# Shaping an antibody Fv against a TrkA family protein

The target was a TrkA family protein from Eubacteriales, possibly a single domain of it.

Target sequence: MKIGIAGGREEADYLIGLLMKDKHRLIVINDDRTYCEHLAAEYDKISVVYGNPGSEEVLSDAGIRGADVMIALSGKDADNLEICQMAKQMFSVRKTVCMVKNPGNVEIFKELGIDQVISPVHILAQYLTQSS

The binder was an antibody Fv, with heavy (HC) and light (LC) chains each numbered sequentially.

Starting design: VH: DVQLQESGPSLVKPSQTLSLTCSVTGDSITSRAWSWIRKFPGNRLEYMGFVVDEEILGYNPSLKSRISITRDTSKNQYYLDLNSVTTEDTATYYCANYRLVYWGQGTLVTVSA VL: DIVLTQSPATLSVTPGNSVSLSCRASQSIGNDLHWYQQKSHESPRLLIKYATTLQSGIPSRFSGSGSGTDFTLSINSVETEDFGMYFCQQSFSLILTFGGGTKLEIK

Folding the sequences together gives this model.
């Protein structure tokens, strides 16, 4: 699959490592210059783009058009919504996935058209209440 | 049973601000995104915008900076403010959830001198 | 801006006959197209969601088809309660838009 990964740091790093075990084309967009340099040095077969993943110009330059998935991992829910909508509406990305900090936004972001919405806190709470 | 009801003035003078309230019952206003829509004479529908909270909202570009959509979670209400109205803003105004499944009955607002 | 163009503007039909209403999008919107009915003095009612999925409580004589840019609402054996306005609406963008509508009237 062709997969865009927008923002994040530790969560992005772990995800990239797992996805590199399969035959995917990864395009990583991140506004942390040092992290981008680290990724470019560590991985020969991923595309790393330094820039704001909420910028239309940055996403265009990253070549995410027609990607199978965009995964938004930035620290702000509003930014992740904008990244996913831009990927869908302007770049014809087929599936959008985002992480949200506010678990109340899981169902709301699904209503707004995000294909999959992940809240680590929401998932943890579900396991704790089910496993008691 | 989610129910929505618009309230506000039926007559507004040109250059004033049109202010409407949507009262929501049967669901918490914090559980959804909420919309305003209007229907002009001649049966044209226009989506005006939506609100989730003060950071997550969106407005129809045709309304530019004239529109504001806000909410009050303690009253379970959300609001439309449309500034600097003209006779072209005469329409029936509807509140609805973002997915446009639950609608209010609509309220006719006439902009006239 | 995603523009939805509905045709025809007015459709006259004798009850019992079948009709099809067209909606064309200015760009591909996948299946993010929905159909509404609005009768006089009523709020719009969702008929079809995501191009083809019948909303709960809507009679099976209504059906939707299409994807991408060309969409059709079909009404098999029109009944007298079906007359009114029909609108398509897209949800591909965050700011939703409606088509101009088709008026279905008795012939």
């Amino acid at each position: 699959m062709k997969i865009g990964i927008a923002g994040g740091r530790e969560e992005a790093d772990y995800l990239i490592g797992l996805l590199m075990k399969d035959k995917h084309r990864l395009i990583v967009i991140n506004d942390d210059r040092t992290y981008c340099e680290h990724l470019a040095a560590e991985y020969d077969k991923i595309s790393v783009v330094y820039g704001n993943p909420g910028s239309e110009e940055v996403l265009s330059d990253a070549g995410i058009r027609g990607a199978d998935v965009m995964i938004a991992l930035s620290g702000k829910d509003a930014d992740n919504l904008e990244i996913c909508q831009m990927a869908k509406q302007m770049f014809s990305v087929r599936k959008t996935v985002c992480m949200v900090k506010n678990p109340g936004n899981v169902e709301i972001f699904k209503e707004l058209g995000i294909d999959q919405v992940i809240s680590p806190v929401h998932i943890l709470a579900q396991y704790l209440t089910q496993s008691s | 049973d989610v129910q929505l009801q618009e309230s506000g003035p039926s007559l507004v003078k040109p250059s004033q601000t049109l202010s409407l309230t949507c009262s929501v019952t049967g669901d918490s206003i914090t559980s959804r995104a909420w919309s305003w829509i209007r229907k002009f004479p001649g049966n044209r529908l226009e989506y005006m915008g939506f609100v989730v909270d003060e950071e997550i909202l969106g407005y129809n570009p045709s309304l530019k900076s004239r529109i504001s959509i806000t909410r009050d979670t303690s009253k379970n209400q959300y609001y439309l403010d449309l500034n600097s109205v003209t006779t072209e803003d005469t329409a029936t105004y509807y509140c609805a959830n973002y997915r446009l499944v639950y609608w209010g009955q609509g309220t006719l607002v006439t902009v006239s001198a | 801006d995603i523009v939805l163009t509905q045709s025809p503007a007015t459709l006259s039909v004798t009850p019992g006959n079948s009709v099809s209403l067209s909606c064309r999008a200015s760009q591909s919107i996948g299946n993010d197209l929905h159909w509404y009915q609005q009768k006089s003095h009523e709020s719009p009612r969702l008929l079809i969601k995501y191009a083809t999925t019948l909303q709960s409580g809507i009679p099976s004589r209504f059906s939707g088809s299409g994807s991408g840019t060309d969409f059709t609402l079909s009404i098999n054996s029109v009944e007298t309660e079906d007359f009114g306005m029909y609108f398509c609406q897209q949800s591909f963008s965050l700011i939703l838009t409606f088509g101009g509508g088709t008026k279905l009237e008795i012939k």

The site lay on helices, within target stretches Asp77 to Gln89 and Asn105 to Leu112, which mix charged, polar and hydrophobic side chains. Every structure and binding effect here was computed, not measured.

## 1. HC I56E and LC F92L

Together, HC I56E and LC F92L were predicted to destabilize the complex greatly. HC Ile56, in CDR-H2, had rested on target Ala78 and Phe109, and LC Phe92, in CDR-L3, on target Lys88 and Gln89. The variant could not be placed reliably. A charge on that hydrophobic patch may have been costly, but this pair did not separate the causes.

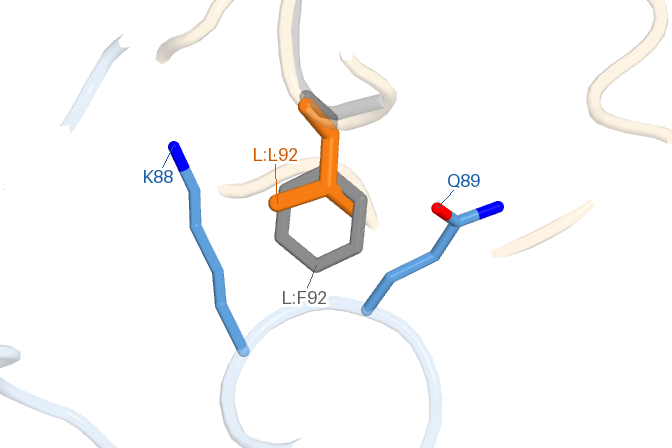
LC F92L near target Lys88 and Gln89, overlaid on the earlier pose, with the old side chain gray, the new one orange and target residues blue. Throughout, dashed lines are the polar contacts of just the one model drawn; the text follows the consensus of the predictions, so the two can differ.

## 2. HC S31G and HC R32P

The HC S31G, HC R32P form was predicted to grip the target far less tightly. In CDR-H1, Ser31 had only grazed target Ile108, and Arg32 target Ile108 and Glu111. No trustworthy pose emerged. Glycine loosens a backbone and proline constrains it, so the loop's shape may have suffered.

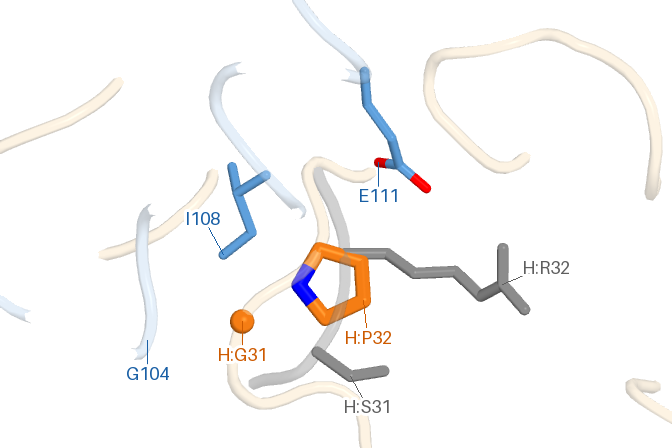
HC S31G and R32P overlaid on the earlier pose, beside target Gly104, Ile108 and Glu111.

## 3. LC L94F

With LC L94F, predicted association was favored over the start, and this became the working design. Leu94, in CDR-L3, had lain against target Leu81, Gln85 and Leu112, whereas phenylalanine packed only against Gln85. A flat ring can suit a glutamine's amide, but the contacts alone did not explain the gain.

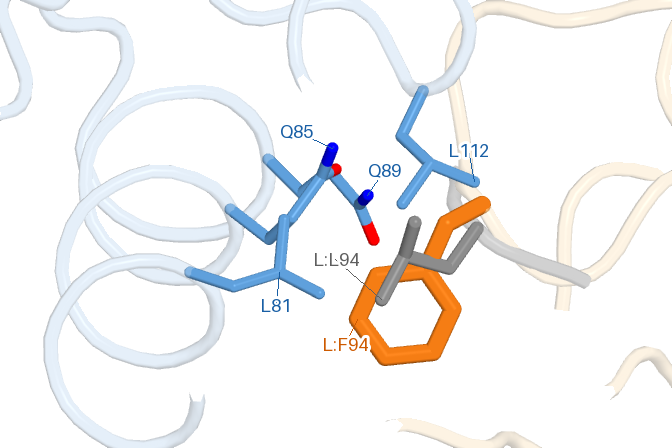
LC L94F with target Leu81, Gln85, Gln89 and Leu112.

## 4. HC A33N

Compared with the working design, HC A33N showed a large loss of predicted affinity. Ala33, in CDR-H1, had lightly touched target Ile108, Glu111 and Leu112. Asparagine left the pose uncertain, perhaps because a larger, polar group did not fit there.

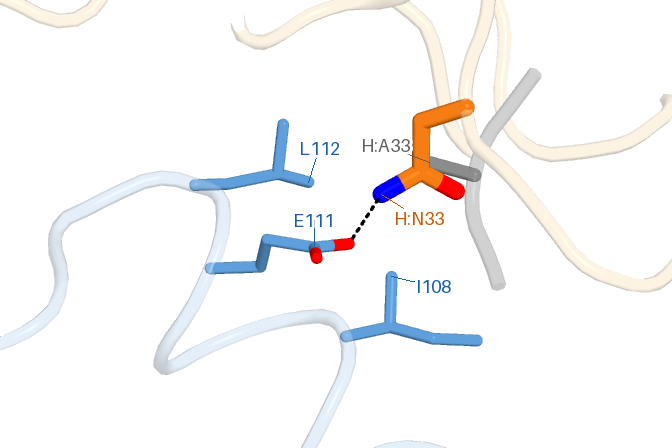
HC A33N with target Ile108, Glu111 and Leu112.

## 5. HC F50G and LC F92H

With HC F50G and LC F92H, computed binding deteriorated sharply. HC Phe50, in CDR-H2, had covered target Leu112, while LC Phe92 met target Lys88 and Gln89. The variant had no dependable placement. Glycine may have left a hydrophobic gap, though the histidine could also have contributed.

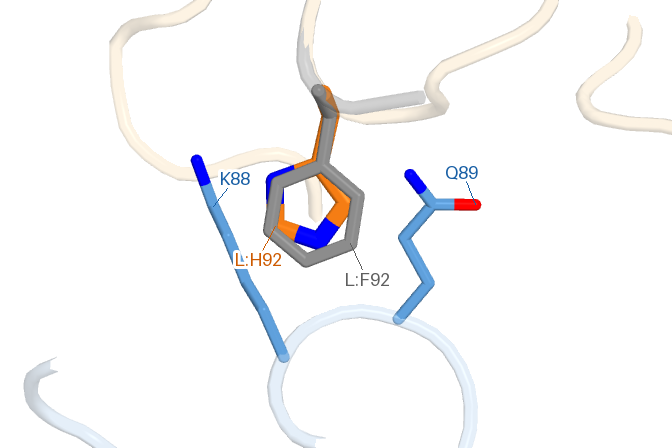
LC F92H overlaid on the earlier pose, near target Lys88 and Gln89.

## 6. HC Y98F

HC Y98F strongly destabilized the modelled complex. Tyr98, in CDR-H3, had leaned on target Glu111 and Leu112, and with phenylalanine the pose became doubtful. Only a hydroxyl was removed, suggesting that it mattered, although no hydrogen bond to the target accounted for this.

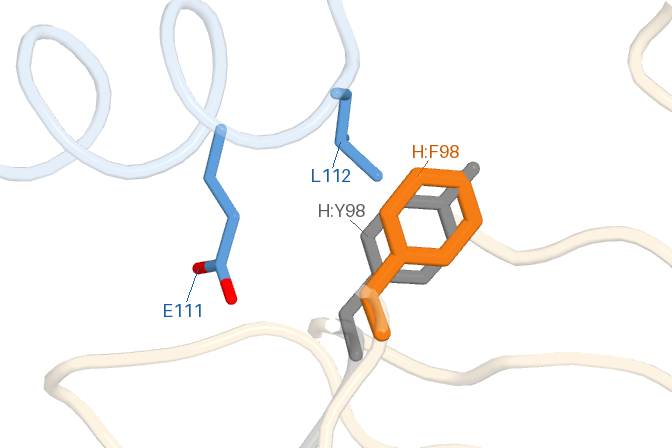
HC Y98F with target Glu111 and Leu112.

## 7. HC R32K and LC F92E

The HC R32K, LC F92E form had a weaker predicted grip. In the working design, HC Arg32 formed a salt bridge with target Glu111, but lysine merely brushed target Ile108. LC Glu92 scarcely reached target Lys88 and Gln89, where phenylalanine had packed.

The salt bridge from LC Asp32 to target Lys88 also disappeared, as did the hydrogen bond from LC Ser93 to target Gln89. Either change could have been responsible.

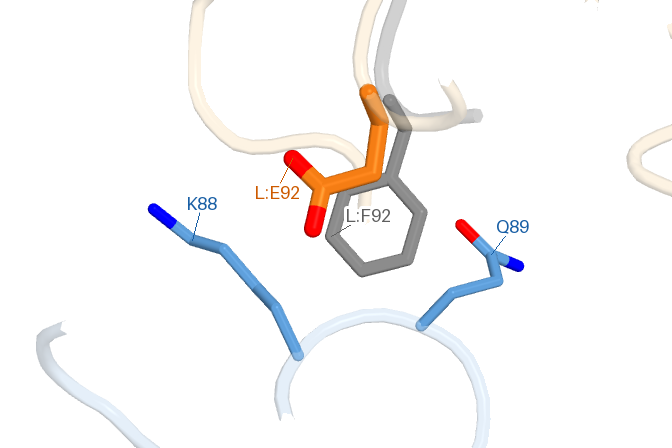
LC F92E with target Lys88 and Gln89.

## 8. HC E55N

For HC E55N, predicted association was disfavored relative to the working design. Both glutamate and asparagine at this CDR-H2 position made only glancing contact with target Ala78. The change removed a negative charge, but the contacts offered no explanation.

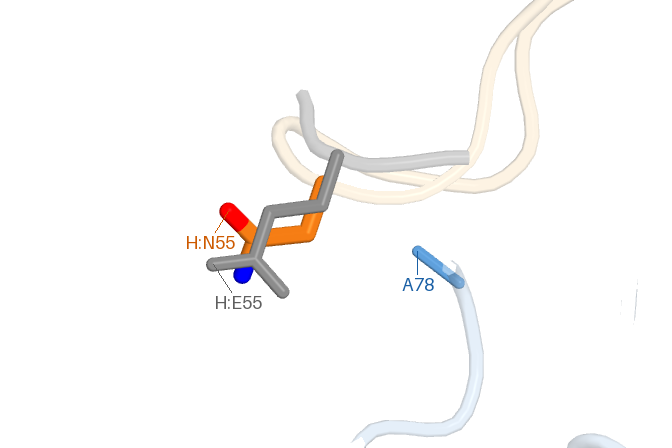
HC E55N beside target Ala78.

## 9. HC R32Y

Against the working design, HC R32Y showed a steep drop in predicted affinity. Arg32 had paired with target Glu111, and the tyrosine variant could not be positioned with confidence. Losing that salt bridge was a plausible cause, though charge alone seemed insufficient, since lysine had not preserved it either.

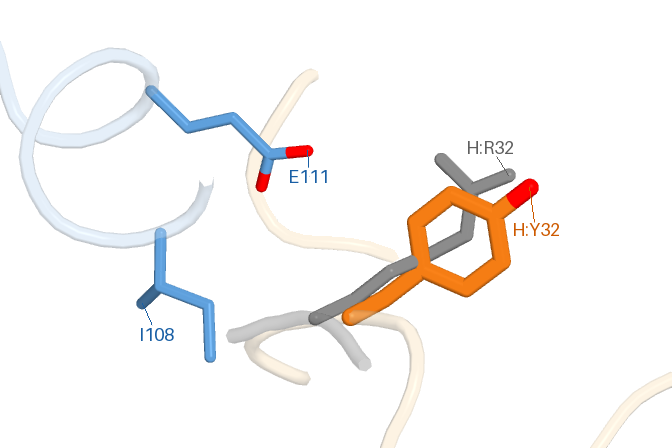
HC R32Y with target Ile108 and Glu111.

## 10. HC Y98I

With HC Y98I, computed binding fell far below the working design's. A branched aliphatic group replaced the ring that lay on target Glu111 and Leu112, and no reliable pose resulted. Alongside the phenylalanine result, this suggested that hydrophobic bulk could not stand in for tyrosine.

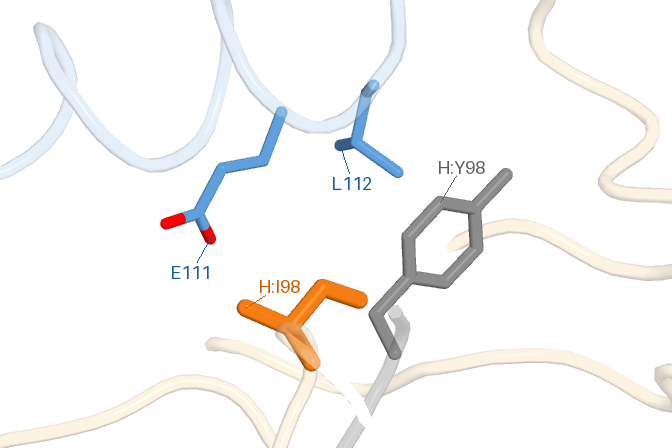
HC Y98I with target Glu111 and Leu112.

## 11. LC F94Y

LC F94Y was predicted to stabilize the complex and was carried forward. Phenylalanine had packed against target Gln85. Tyrosine kept that contact, added target Leu81 and made a backbone hydrogen bond with Gln85, while LC Phe92 lost its packing against target Gln89. The hydroxyl-bearing ring may have settled better on this partly polar surface.

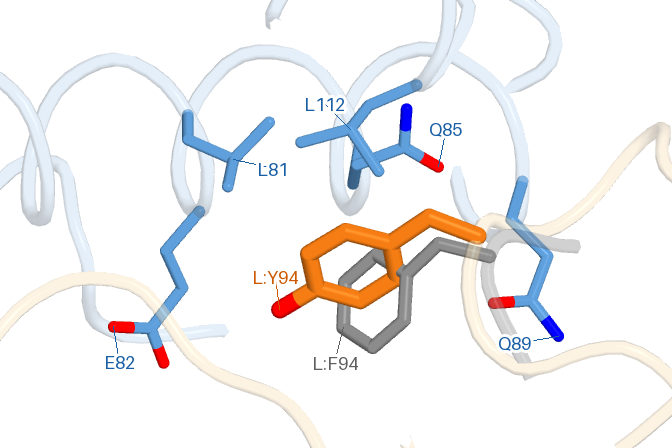
LC F94Y with target Leu81, Glu82, Gln85, Gln89 and Leu112.

## 12. LC F92D

The LC F92D form was predicted to hold the target less tightly. Phenylalanine had rested on target Lys88. Aspartate made a salt bridge with Lys88, a hydrogen bond with target Gln89 and backbone hydrogen bonds with both, but LC Ser93 lost its bond to Gln89.

Why did those polar contacts not pay? Possibly they could not offset the lost packing and the cost of stripping water from a carboxylate.

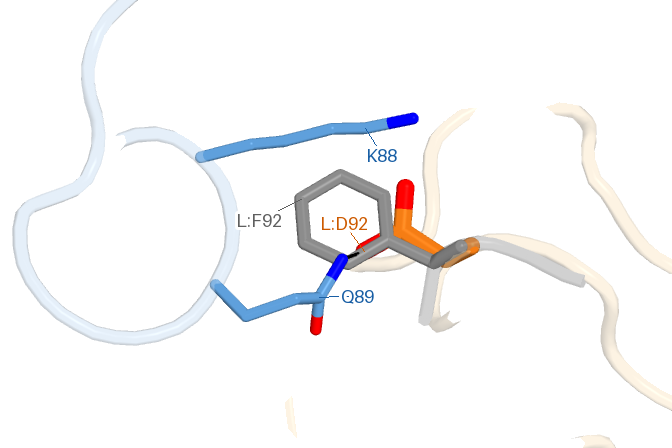
LC F92D with target Lys88 and Gln89.

## 13. LC D32Y and LC F92L

With LC D32Y and LC F92L, predicted association was favored, and both changes entered the working design. In CDR-L1, Asp32 gave up its salt bridge with target Lys88 for a tyrosine that only skimmed it. Leu92 still packed against Lys88, presumably along its hydrocarbon stem, and added a backbone hydrogen bond with target Gln85.

Neither change could be credited alone. Leucine's acceptance here did point toward HC I56E as the trouble in design 1, although the background differed.

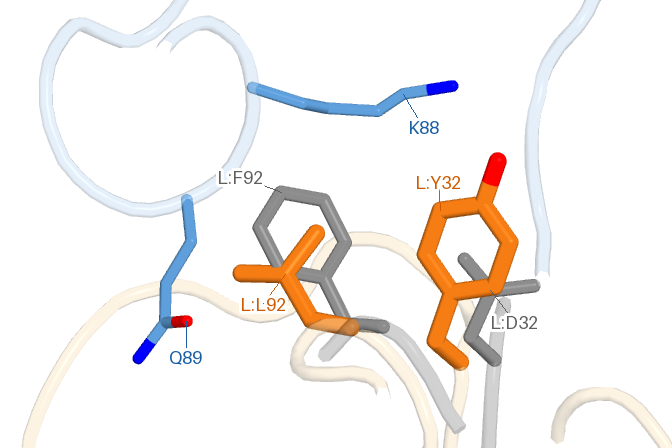
LC F92L and D32Y with target Lys88 and Gln89.

## 14. HC R99S

HC R99S showed about the same predicted affinity as the working design and was not kept. Arg99, in CDR-H3, had packed against target Glu111 and hydrogen-bonded to its backbone. Serine also packed against and hydrogen-bonded to Glu111, suggesting that positive charge was dispensable here.

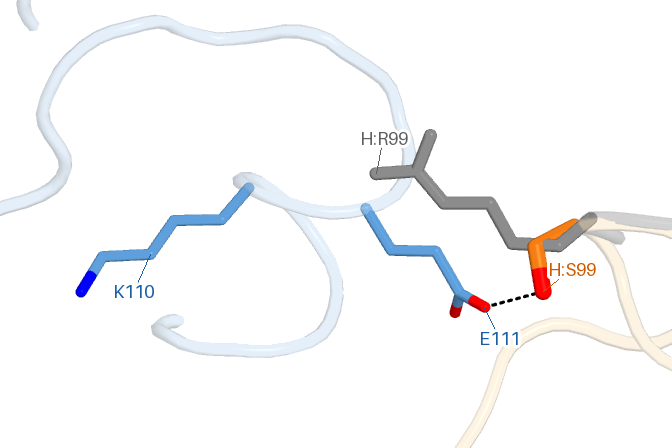
HC R99S with target Lys110 and Glu111.

## 15. HC V52M and LC S93N

With HC V52M and LC S93N, computed binding worsened greatly. HC Val52, in CDR-H2, had sat against target Ile108, while LC Ser93, in CDR-L3, touched and hydrogen-bonded to target Gln89. The variant's pose was unresolved. Both replacements were larger, so either may have crowded the interface.

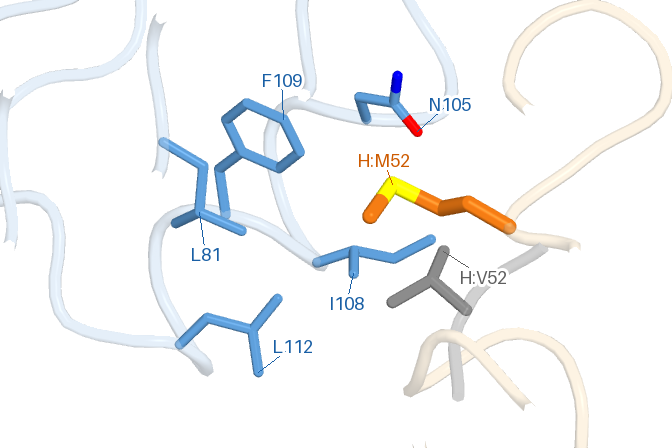
HC V52M with target Leu81, Asn105, Ile108, Phe109 and Leu112.

## What this target wanted from a binder

The best was design 13, carrying LC D32Y, F92L and L94Y. Its predicted binding was far better than the start's, and its interface was modelled with confidence.

Final design: VH: DVQLQESGPSLVKPSQTLSLTCSVTGDSITSRAWSWIRKFPGNRLEYMGFVVDEEILGYNPSLKSRISITRDTSKNQYYLDLNSVTTEDTATYYCANYRLVYWGQGTLVTVSA VL: DIVLTQSPATLSVTPGNSVSLSCRASQSIGNYLHWYQQKSHESPRLLIKYATTLQSGIPSRFSGSGSGTDFTLSINSVETEDFGMYFCQQSLSYILTFGGGTKLEIK

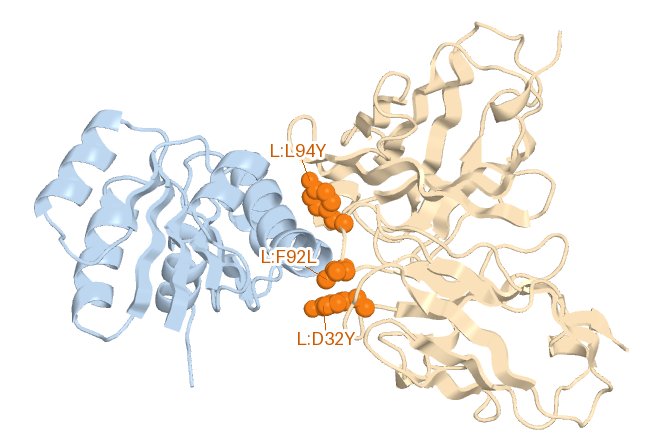
The final complex, with the target pale blue, the binder pale orange and side chains differing from the start as orange spheres.

The predictions favored keeping the heavy chain's hydrophobic contacts: Phe50 on target Leu112, Val52 on target Ile108, and Ile56 on target Ala78 and Phe109, though each was changed only in a pair. Around target Glu111, they favored tyrosine at HC 98, arginine at HC 32 and a small alanine at HC 33, which made a backbone hydrogen bond. HC 99 accepted either arginine or serine as a hydrogen-bonding partner.

On the light chain, they favored tyrosine at 94 against target Leu81 and Gln85, a small hydrogen-bonding serine at 93 against target Gln89, and leucine at 92 against target Lys88, together with tyrosine at 32.

They disfavored trading HC Tyr98 for a purely hydrophobic residue, replacing HC Glu55 with asparagine, and placing an acid at LC 92. At target Lys88, the predictions favored a design with nonpolar packing over those with salt bridges.